The surface that this binder covers has two characters. On one side, helices of the target present a greasy patch of phenylalanines and an alanine, ringed by positively charged arginine and lysine side chains. On the other, a glycine-rich loop offers its exposed backbone to any side chain that can hydrogen-bond to it. The target is holo-[acyl-carrier-protein] synthase from Eubacteriales, the enzyme that fits acyl carrier protein with its phosphopantetheine arm. The binder is a small protein of 68 residues. Every structure and every binding effect described here is computed, and none has been measured.

Target sequence: MELLLGTDIIEVDRVKKAIENGGVKFSEKVFTRDEIEYCESRKAAKFQSYAARFAAKEAVSKAFGTGIGKIAAFNEIEIIKDSLGKPNVRLTGKAKAFYDSLGAVGISISLSHCREYAVAYVTIPLISNGNNGI

Starting binder sequence: MTPEQIAEVMAILLGPEEGRRVLAYAQEVVAETSDPDEIARRIRRRFPEVTSNRLLYLFIEFVQEARQ

The two are predicted to dock like this:
Amino acid sequence: MELLLGTDIIEVDRVKKAIENGGVKFSEKVFTRDEIEYCESRKAAKFQSYAARFAAKEAVSKAFGTGIGKIAAFNEIEIIKDSLGKPNVRLTGKAKAFYDSLGAVGISISLSHCREYAVAYVTIPLISNGNNGI
Amino acid sequence: MTPEQIAEVMAILLGPEEGRRVLAYAQEVVAETSDPDEIARRIRRRFPEVTSNRLLYLFIEFVQEARQ
């Protein structure tokens, strides 16, 4: 089994300023409606939540490797929270199609942040190398 | 997004001076071709410090939409 890996770190302030200066057009291109709704609810952690999701989308893209930036929009890689508050990844559109084409069998993500930085780690297990039919 | 917004966001995410210069060049290239892959290739050749493909393609979309 092969395991794809991706990581990204970004300054919270950069994401905050990009959102403030780019407005709704920038935010809706990068984040889904559900992500925006969630982040806007976070009060003092609003921009840390945005920055973590931005880093997560970059980390997923890095784990996929070459070509994904040409075929998948930022908002096709969505960070959602389960009932226990654990982050998960939902893919749509071309991002989902690419994921399926790899023979991937999951995506695991871990997010962390402090006042100044957000970081994301992503793993994507593949079964096509030696486990699926020889 | 307006050109001014695009330039400011690019400066923030790519560095203060690169964003405005990258935007100006991107506007020239978009006037010559609509193929985002060719646009990206020309931008990266001119500005090799631009390493994030997703950010580059995002900005190309904004530039193309603003031109229309």

In the starting model, the binder's first helix and its fourth helix do most of the work. Met1, Val9, Leu13, Leu58 and Phe62 gather around the target's Phe26, while Ile12 lies against Arg14, Lys17, Ala18 and Asn21. Further along helix 4, Leu55 sits on Phe54 and Phe74, Arg54 forms a salt bridge with Glu58, and Glu61 and Glu65 pair with Lys29. Each mutant below is compared with the parent, meaning the best design up to that point.

Q: Leu13 lies in helix 1 of the binder. What does the mutation Leu13Glu do, trading a greasy side chain for a negatively charged one?

A: It is strongly favored by the calculation, and the mutant becomes the parent. Leucine packs against the target's Ala18 and Phe26, and glutamate gives that up. The binder's backbone keeps its hydrogen bond to Arg14. Nearby, Glu8 now hydrogen-bonds to Asn21 and Gln5 rests against the same residue, though Met1, Val9 and Ile12 each lose a contact. A likely reason is charge: a negative side chain should suit the neighborhood of the positive Arg14, even though no salt bridge appears in the model.

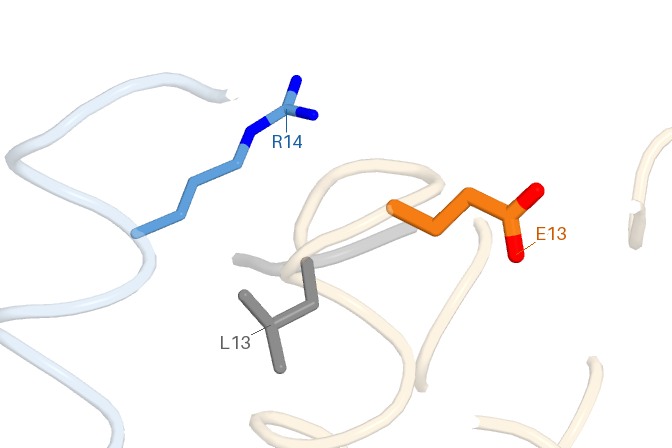
Close-up of Leu13Glu, with the old binder laid onto the new pose, the old side chain in gray, the new one in orange and the target's Arg14 in blue. The close-ups each come from a single predicted structure, whose polar contacts are dashed; a bond that most other predictions lack is treated as absent in the text.

Q: Gly15 sits in the loop just after helix 1. What happens with Gly15Ser, which adds a small polar side chain?

A: The mutant is less likely to bind, by the model, so the parent stays as it is. Neither glycine nor serine does more than brush the target's Arg14. The changes are around it: the backbone hydrogen bonds to Arg14 move from Ile12 and Glu13 to Ala11 and Leu14, and Glu8 loses its hydrogen bond to Asn21. That last loss may account for the result, since the serine itself brings no real contact in return.

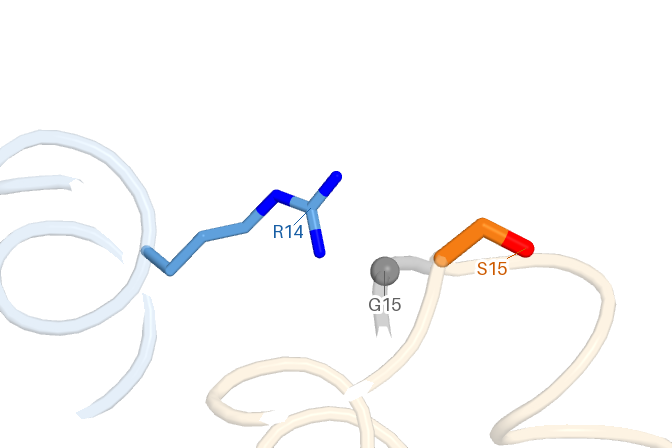
Close-up of Gly15Ser, with the target's Arg14.

Q: Arg54 is in helix 4. How does the parent respond to Arg54Thr, which replaces a long, charged side chain with a short one bearing a hydroxyl and a methyl?

A: The calculation favors it, and threonine is carried forward in the new parent. In the previous parent, Arg54 hydrogen-bonds to the backbone of the target's Gly69 and Ala72 and packs on Gly69, Ala72 and Phe74. Thr54 hydrogen-bonds to Ser61 instead and rests on Ala73 and Phe74. With the arginine gone, Asn53 and Tyr57 both hydrogen-bond to the backbone of Gly69, while Glu65 loses its salt bridge with Lys29. Threonine probably suits the spot because it is partly polar and partly greasy, like the surface it meets.

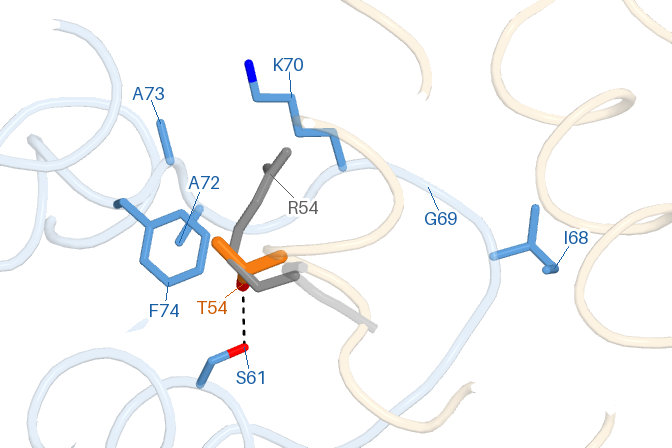
Close-up of Arg54Thr, with the target's Ser61, Ile68, Gly69, Lys70, Ala72, Ala73 and Phe74.

Q: Tyr57 is one turn further along helix 4. What if it becomes a smaller polar residue, Tyr57Asn?

A: Little changes: the mutant is expected to bind about as well as the parent, which is kept. Tyrosine hydrogen-bonds to the backbone of Gly69 and packs on Gly69 and Lys70, whereas asparagine only grazes Ile68 and Ile71. Asn53 also loses its hydrogen bond to Gly69, and Thr54 its contact with Ala73. Against that, Ala40 now meets Ile68, and Asn53 and Thr54 both meet Ile71. These new greasy contacts may offset what the tyrosine gave.

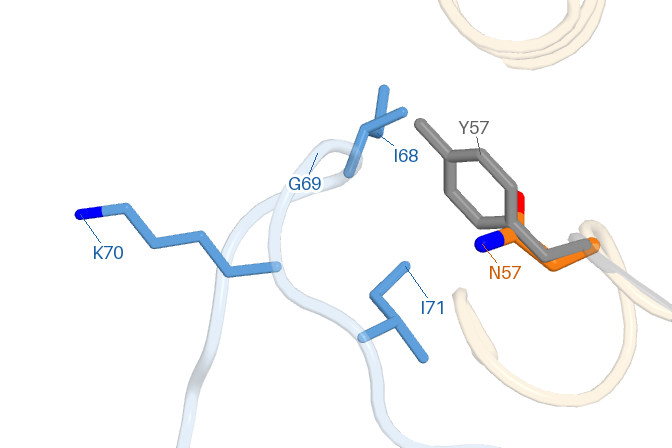
Close-up of Tyr57Asn, with the target's Ile68, Gly69, Lys70 and Ile71.

Q: Ala11 is in helix 1. What does Ala11Phe do, putting a large aromatic ring where there was only a methyl?

A: This mutation is expected to hurt badly, and the parent is unchanged. Alanine hardly meets the target's Arg14, and phenylalanine does no better, so the added bulk earns nothing. Ile12 loses its backbone hydrogen bond to Arg14, and Thr54 its contact with Ala73. Two gains, Leu55 on Phe54 and a Glu65 salt bridge with Lys29, do not make up for this. The ring may be too large for its place, but the contacts alone do not explain so steep a fall.

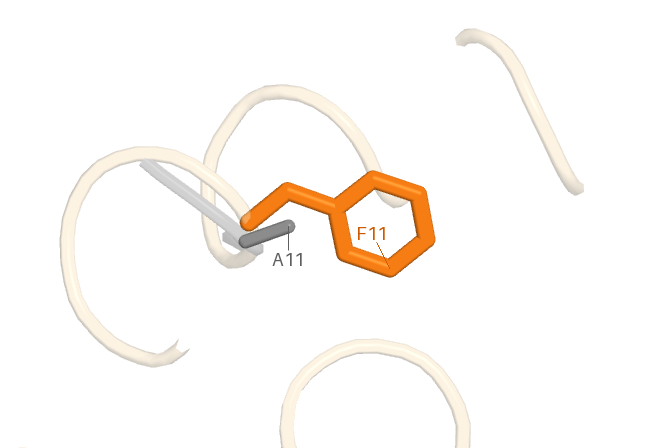
Close-up of Ala11Phe, where no target residue is close enough to be drawn.

Q: How does the parent's Thr54 compare with its closest relative, in the mutation Thr54Ser, which keeps the hydroxyl and drops the methyl?

A: Serine is disfavored by the calculation, and threonine stays. Thr54 hydrogen-bonds to the target's Ser61 and packs on Ala73 and Phe74. Ser54 turns its hydrogen bond to Glu58 and keeps only Phe74 as a packing partner. Glu65 regains a salt bridge with Lys29, without rescuing the mutant. The missing methyl is the plainest suspect, since serine has less greasy surface to offer.

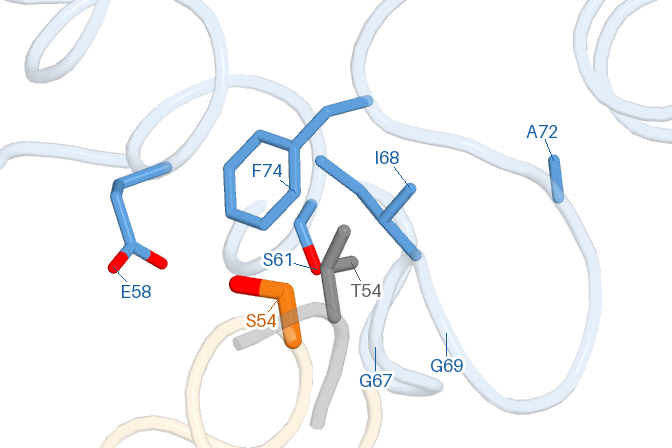
Close-up of Thr54Ser, with the target's Glu58, Ser61, Gly67, Ile68, Gly69, Ala72 and Phe74.

Q: Tyr57 can also be exchanged for a charged residue. What does Tyr57Asp do?

A: By the model, this mutant is less likely to bind than the parent, which is retained. Aspartate still packs on the target's Gly69 but loses the tyrosine's hydrogen bond to that residue's backbone and its contact with Lys70. Asn53 loses its own hydrogen bond to Gly69, and Thr54 lets go of Ala73, while Leu55 gains Phe54. Unlike asparagine here, aspartate brings no new contacts with Ile68 or Ile71, and its negative charge finds no listed partner, which may be why it fares worse.

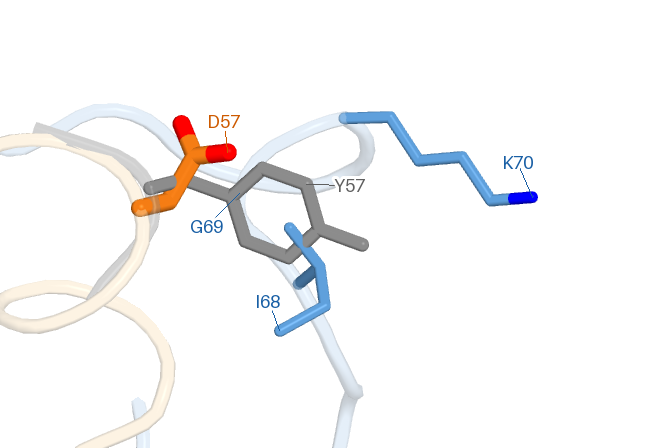
Close-up of Tyr57Asp, with the target's Ile68, Gly69 and Lys70.

Q: Ser52 is in the loop leading into helix 4. What follows from Ser52Ile, a swap of a small polar side chain for a greasy, branched one?

A: The calculation disfavors it heavily, so the serine remains. Ser52 hydrogen-bonds to the target's Glu58. Ile52 cannot, and lies instead against Glu58 and Lys62, two charged residues that are poor company for a greasy side chain. Nearby, Asn53 and Tyr57 lose their hydrogen bonds to Gly69, and Thr54 trades Ala73 for Ser61. Ile12 gains Arg14, and Glu65 gains a salt bridge with Lys29. The mismatch in polarity is a reasonable explanation.

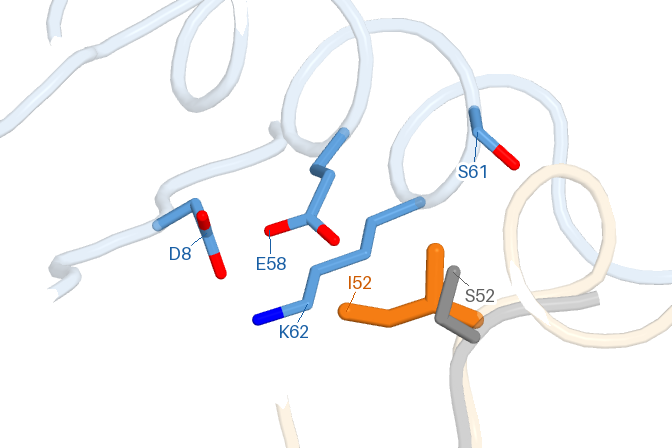
Close-up of Ser52Ile, with the target's Asp8, Glu58, Ser61 and Lys62.

Q: Ile12 is in the middle of helix 1. What does Ile12Lys do, placing a positive charge there?

A: It is expected to hurt severely, and the parent carries on unchanged. Ile12 packs on the target's Ile10, Ala18, Phe26 and Phe54, and its backbone hydrogen-bonds to Arg14. For the lysine mutant, the model cannot settle on a reliable arrangement of the two proteins, so there are no new contacts to describe. The likely cause is burying a charge among greasy residues.

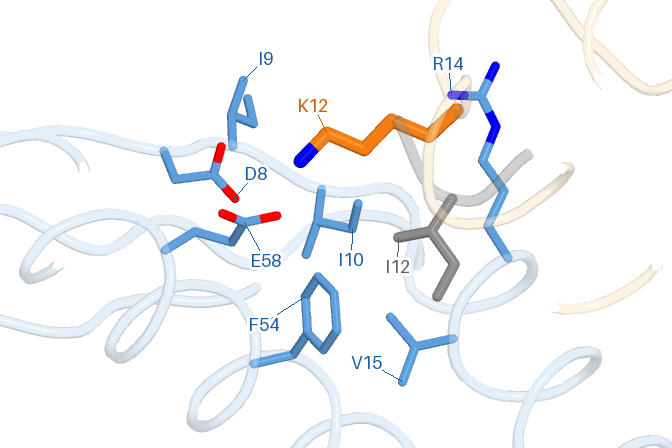
Close-up of Ile12Lys, with the mutant laid onto the earlier design's pose and the target's Asp8, Ile9, Ile10, Arg14, Val15, Phe54 and Glu58.

Q: Arg41 is in helix 3. What does Arg41Lys do, keeping the positive charge but changing the side chain that carries it?

A: There is no real difference by the model, and the parent keeps its arginine. Arg41 packs on the target's Ile68, while Lys41 scarcely reaches it. No other contact changes. Losing this one touch seems to cost little, perhaps because the charge is preserved.

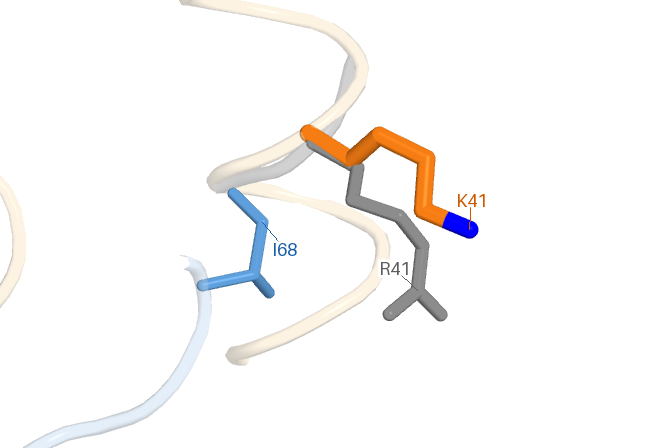
Close-up of Arg41Lys, with the target's Ile68.

Q: Leu55 is in helix 4. What does Leu55Phe do, offering an aromatic ring to a part of the target that has phenylalanines of its own?

A: The mutant is much less likely to bind, by the model, and leucine stays. Leu55 packs on the target's Phe74, and Phe55 reaches both Phe54 and Phe74, so the site itself gains contact. The costs are elsewhere: Asn53 and Tyr57 lose their hydrogen bonds to Gly69, Thr54 loses Ala73, and Glu13 ends up near Glu58, which has the same charge. Asp37 gains a salt bridge with Lys70, and Asn53 a hydrogen bond to the backbone of Thr66. The larger ring may push neighboring contacts out of place.

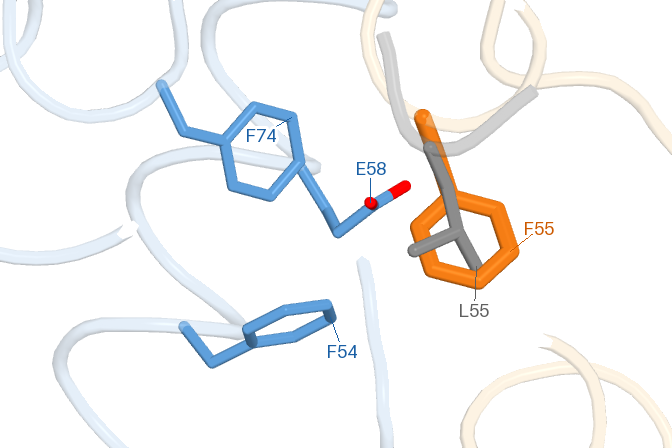
Close-up of Leu55Phe, with the target's Phe54, Glu58 and Phe74.

Q: What about Leu55Ile, which keeps the size and greasiness of the side chain and changes only its branching?

A: This is disfavored too, though less severely than phenylalanine, and the parent stands. Ile55 packs on the target's Phe54, Glu58 and Phe74, more partners than leucine has. Yet Asn53 and Tyr57 again lose their hydrogen bonds to Gly69, and Thr54 its contact with Ala73. Asp37 gains Lys70, and Thr54 hydrogen-bonds to Glu58. Shape appears to matter here as well as greasiness, since neither replacement preserves the surrounding contacts.

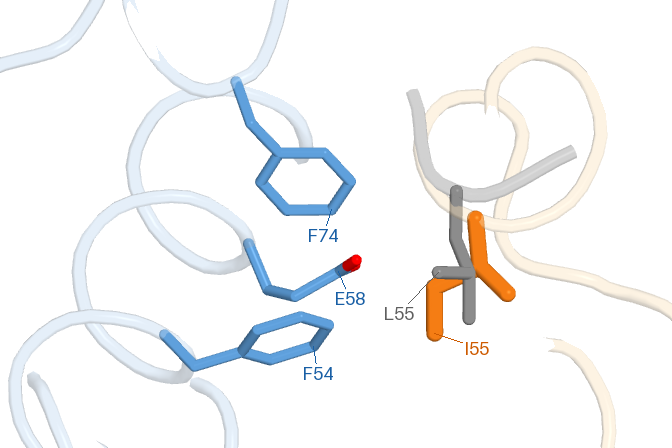
Close-up of Leu55Ile, with the target's Phe54, Glu58 and Phe74.

Q: Ile12 can also take a negative charge. What does Ile12Glu do?

A: The mutation is expected to hurt severely, and isoleucine is kept. As with lysine, the model finds no trustworthy placement for the mutant, so what replaces the contacts with Ile10, Ala18, Phe26 and Phe54 is unknown. Since charges of either sign fail, the trouble is probably charge itself in a greasy setting, whatever its sign.

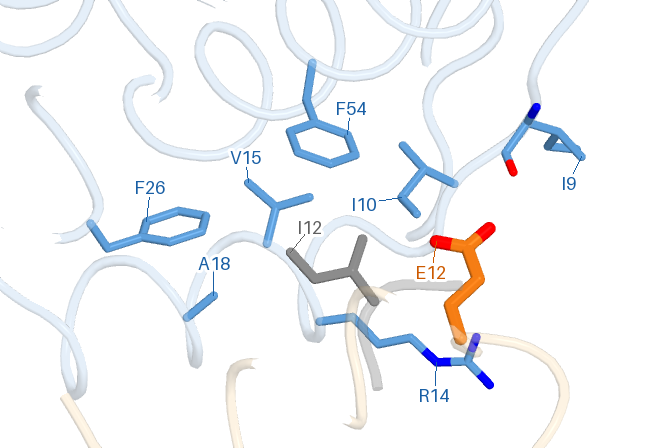
Close-up of Ile12Glu, with the mutant laid onto the earlier design's pose and the target's Ile9, Ile10, Arg14, Val15, Ala18, Phe26 and Phe54.

Q: Glu8 is near the start of helix 1. What happens when Glu8Ala cuts it back to a methyl?

A: The calculation disfavors the loss, and the parent keeps its glutamate. Glu8 hydrogen-bonds to the target's Asn21 and packs against it. Ala8 only skims Ala18 and Asn21. No other contact changes, so the missing polar partner for Asn21 is the natural explanation.

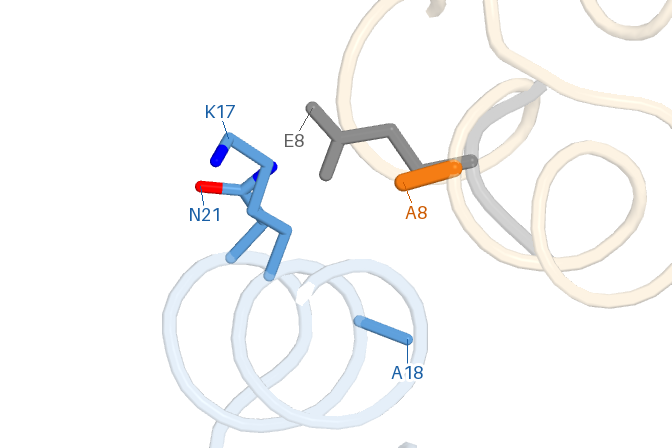
Close-up of Glu8Ala, with the target's Lys17, Ala18 and Asn21.

Q: Asn53 is at the start of helix 4. What does Asn53Glu do, with a longer side chain and a negative charge?

A: The mutant comes out level with the parent, which is not replaced. Asn53 makes a hydrogen bond to the backbone of the target's Gly69. Glu53 makes them to Gly67, Ile68 and Gly69, and packs on both glycines. However, Tyr57 loses its hydrogen bond to Gly69 and Thr54 its contact with Ala73, while Leu55 gains Phe54. The local gains and neighboring losses may simply cancel.

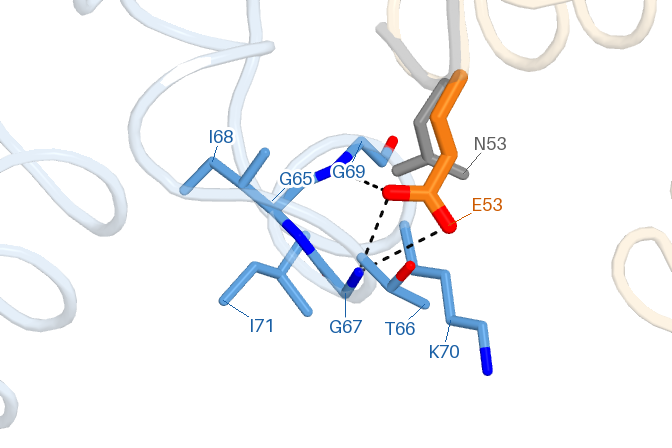
Close-up of Asn53Glu, with the target's Gly65, Thr66, Gly67, Ile68, Gly69, Lys70 and Ile71.

Q: Phe62 is toward the far end of helix 4. What does Phe62Tyr do, adding a hydroxyl to the ring?

A: It is expected to help, and the tyrosine joins Glu13 and Thr54 in the new parent. Phe62 packs on the target's Lys25, Phe26 and Lys29. Tyr62 keeps only Lys25 as a packing partner but adds a hydrogen bond to its backbone. Around the loop, Ala40 gains Ile68, and Asn53 gains Ile71 and a hydrogen bond to Thr66 in place of the one to Gly69. Thr54 loses Ala73, and Tyr57 stops packing on Gly69. The new hydroxyl, which gives the ring a polar partner, is a plausible source of the gain.

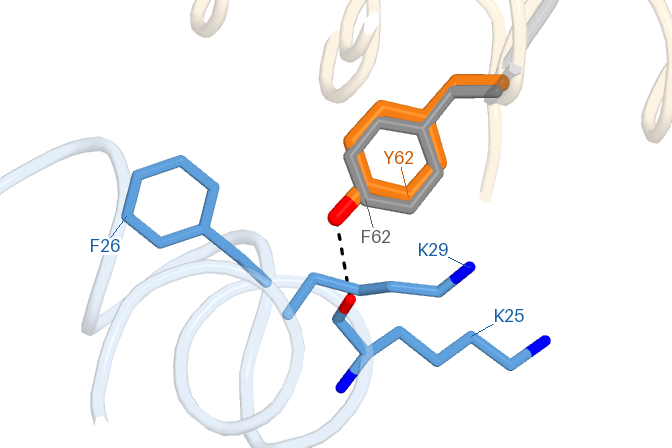
Close-up of Phe62Tyr, with the target's Lys25, Phe26 and Lys29.

Q: What does Ile12Leu do in this parent, exchanging one greasy side chain for another of equal size?

A: The two are about equally likely to bind, by the model, and isoleucine remains. Leu12 keeps the backbone hydrogen bond to Arg14 and the packing on Ala18, Phe26 and Phe54, and also touches Arg14 and Val15. Contacts at the target's loop shuffle, with Arg44 and Asn53 gaining hydrogen bonds while Ala40 loses Ile68. Greasiness seems to be what this position needs, more than one exact shape.

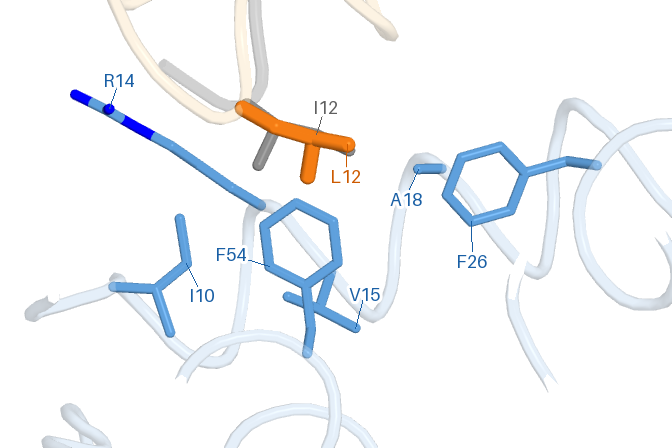
Close-up of Ile12Leu, with the target's Ile10, Arg14, Val15, Ala18, Phe26 and Phe54.

Q: What does Glu8Ser do, keeping a polar group on a much shorter side chain?

A: It is expected to hurt, and glutamate stays in the parent. Ser8 still hydrogen-bonds to the target's Asn21 but no longer packs on it. Farther away, Asp37, Ala40 and Arg41 all lose Ile68, while Tyr57 gains Gly69 and Lys70. The hydrogen bond alone is evidently not enough in the model, and serine's shorter reach may be the reason.

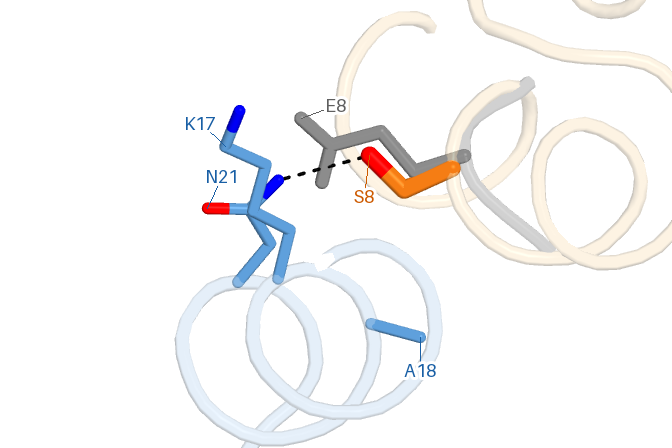
Close-up of Glu8Ser, with the target's Lys17, Ala18 and Asn21.

Q: Met1 is the binder's first residue, in a loop ahead of helix 1. What does Met1Gln do, replacing a greasy side chain with a polar one of similar length?

A: The calculation disfavors it by a wide margin, so methionine is kept. Met1 packs on the target's Lys25, while Gln1 makes only faint contact with Gly22, Lys25 and Phe26. Tyr62 also stops packing on Lys25. A polar side chain probably gains less from covering this spot, though the contacts lost look modest for so large a drop.

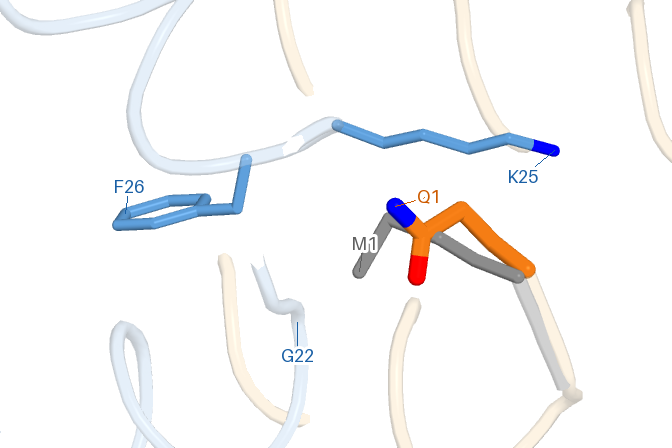
Close-up of Met1Gln, with the target's Gly22, Lys25 and Phe26.

The best design overall is therefore the starting binder with Leu13Glu + Arg54Thr + Phe62Tyr. It is predicted to bind far better than the start, and the model places it with confidence.

Final binder sequence: MTPEQIAEVMAIELGPEEGRRVLAYAQEVVAETSDPDEIARRIRRRFPEVTSNTLLYLFIEYVQEARQ

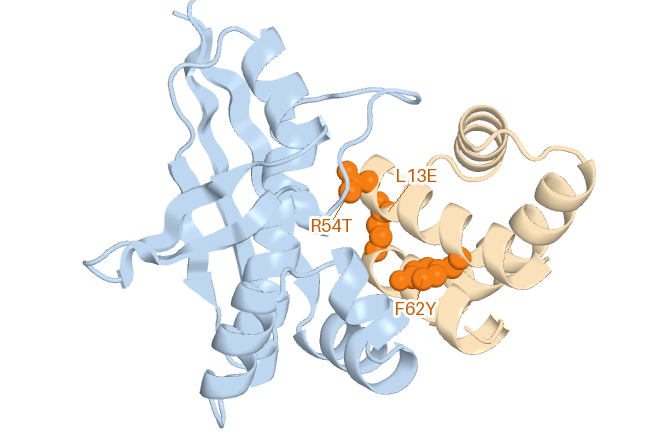
The whole final complex, with the target in pale blue, the binder in pale orange, and the side chains that differ from the start shown as orange spheres.

What does this target want from a binder? The predictions favor a greasy core flanked by well-placed polar groups. At position 12, facing the target's Ala18, Phe26 and Phe54, isoleucine and leucine serve equally, and a charge of either sign is to be avoided. Position 55, against Phe74, favors leucine over both isoleucine and phenylalanine, so extra contact there is no guarantee of improvement. Position 1 favors methionine over glutamine.

Around that core, the polar positions are more particular. Position 8 favors glutamate, which both hydrogen-bonds to and packs on Asn21; alanine and serine fall short. Glutamate is also favored over leucine at position 13, near Arg14, though only that one exchange supports it. Position 54 favors threonine over arginine and serine, position 52 favors serine over isoleucine near Glu58, and position 62 favors tyrosine over phenylalanine beside Lys25.

Facing the glycine-rich loop, the model is more forgiving: asparagine and glutamate are level at 53, arginine and lysine at 41, and tyrosine and asparagine at 57, where aspartate is worse. Finally, positions with little contact still matter. The predictions favor leaving Ala11 and Gly15 small, since enlarging either one brings no useful new contact of its own.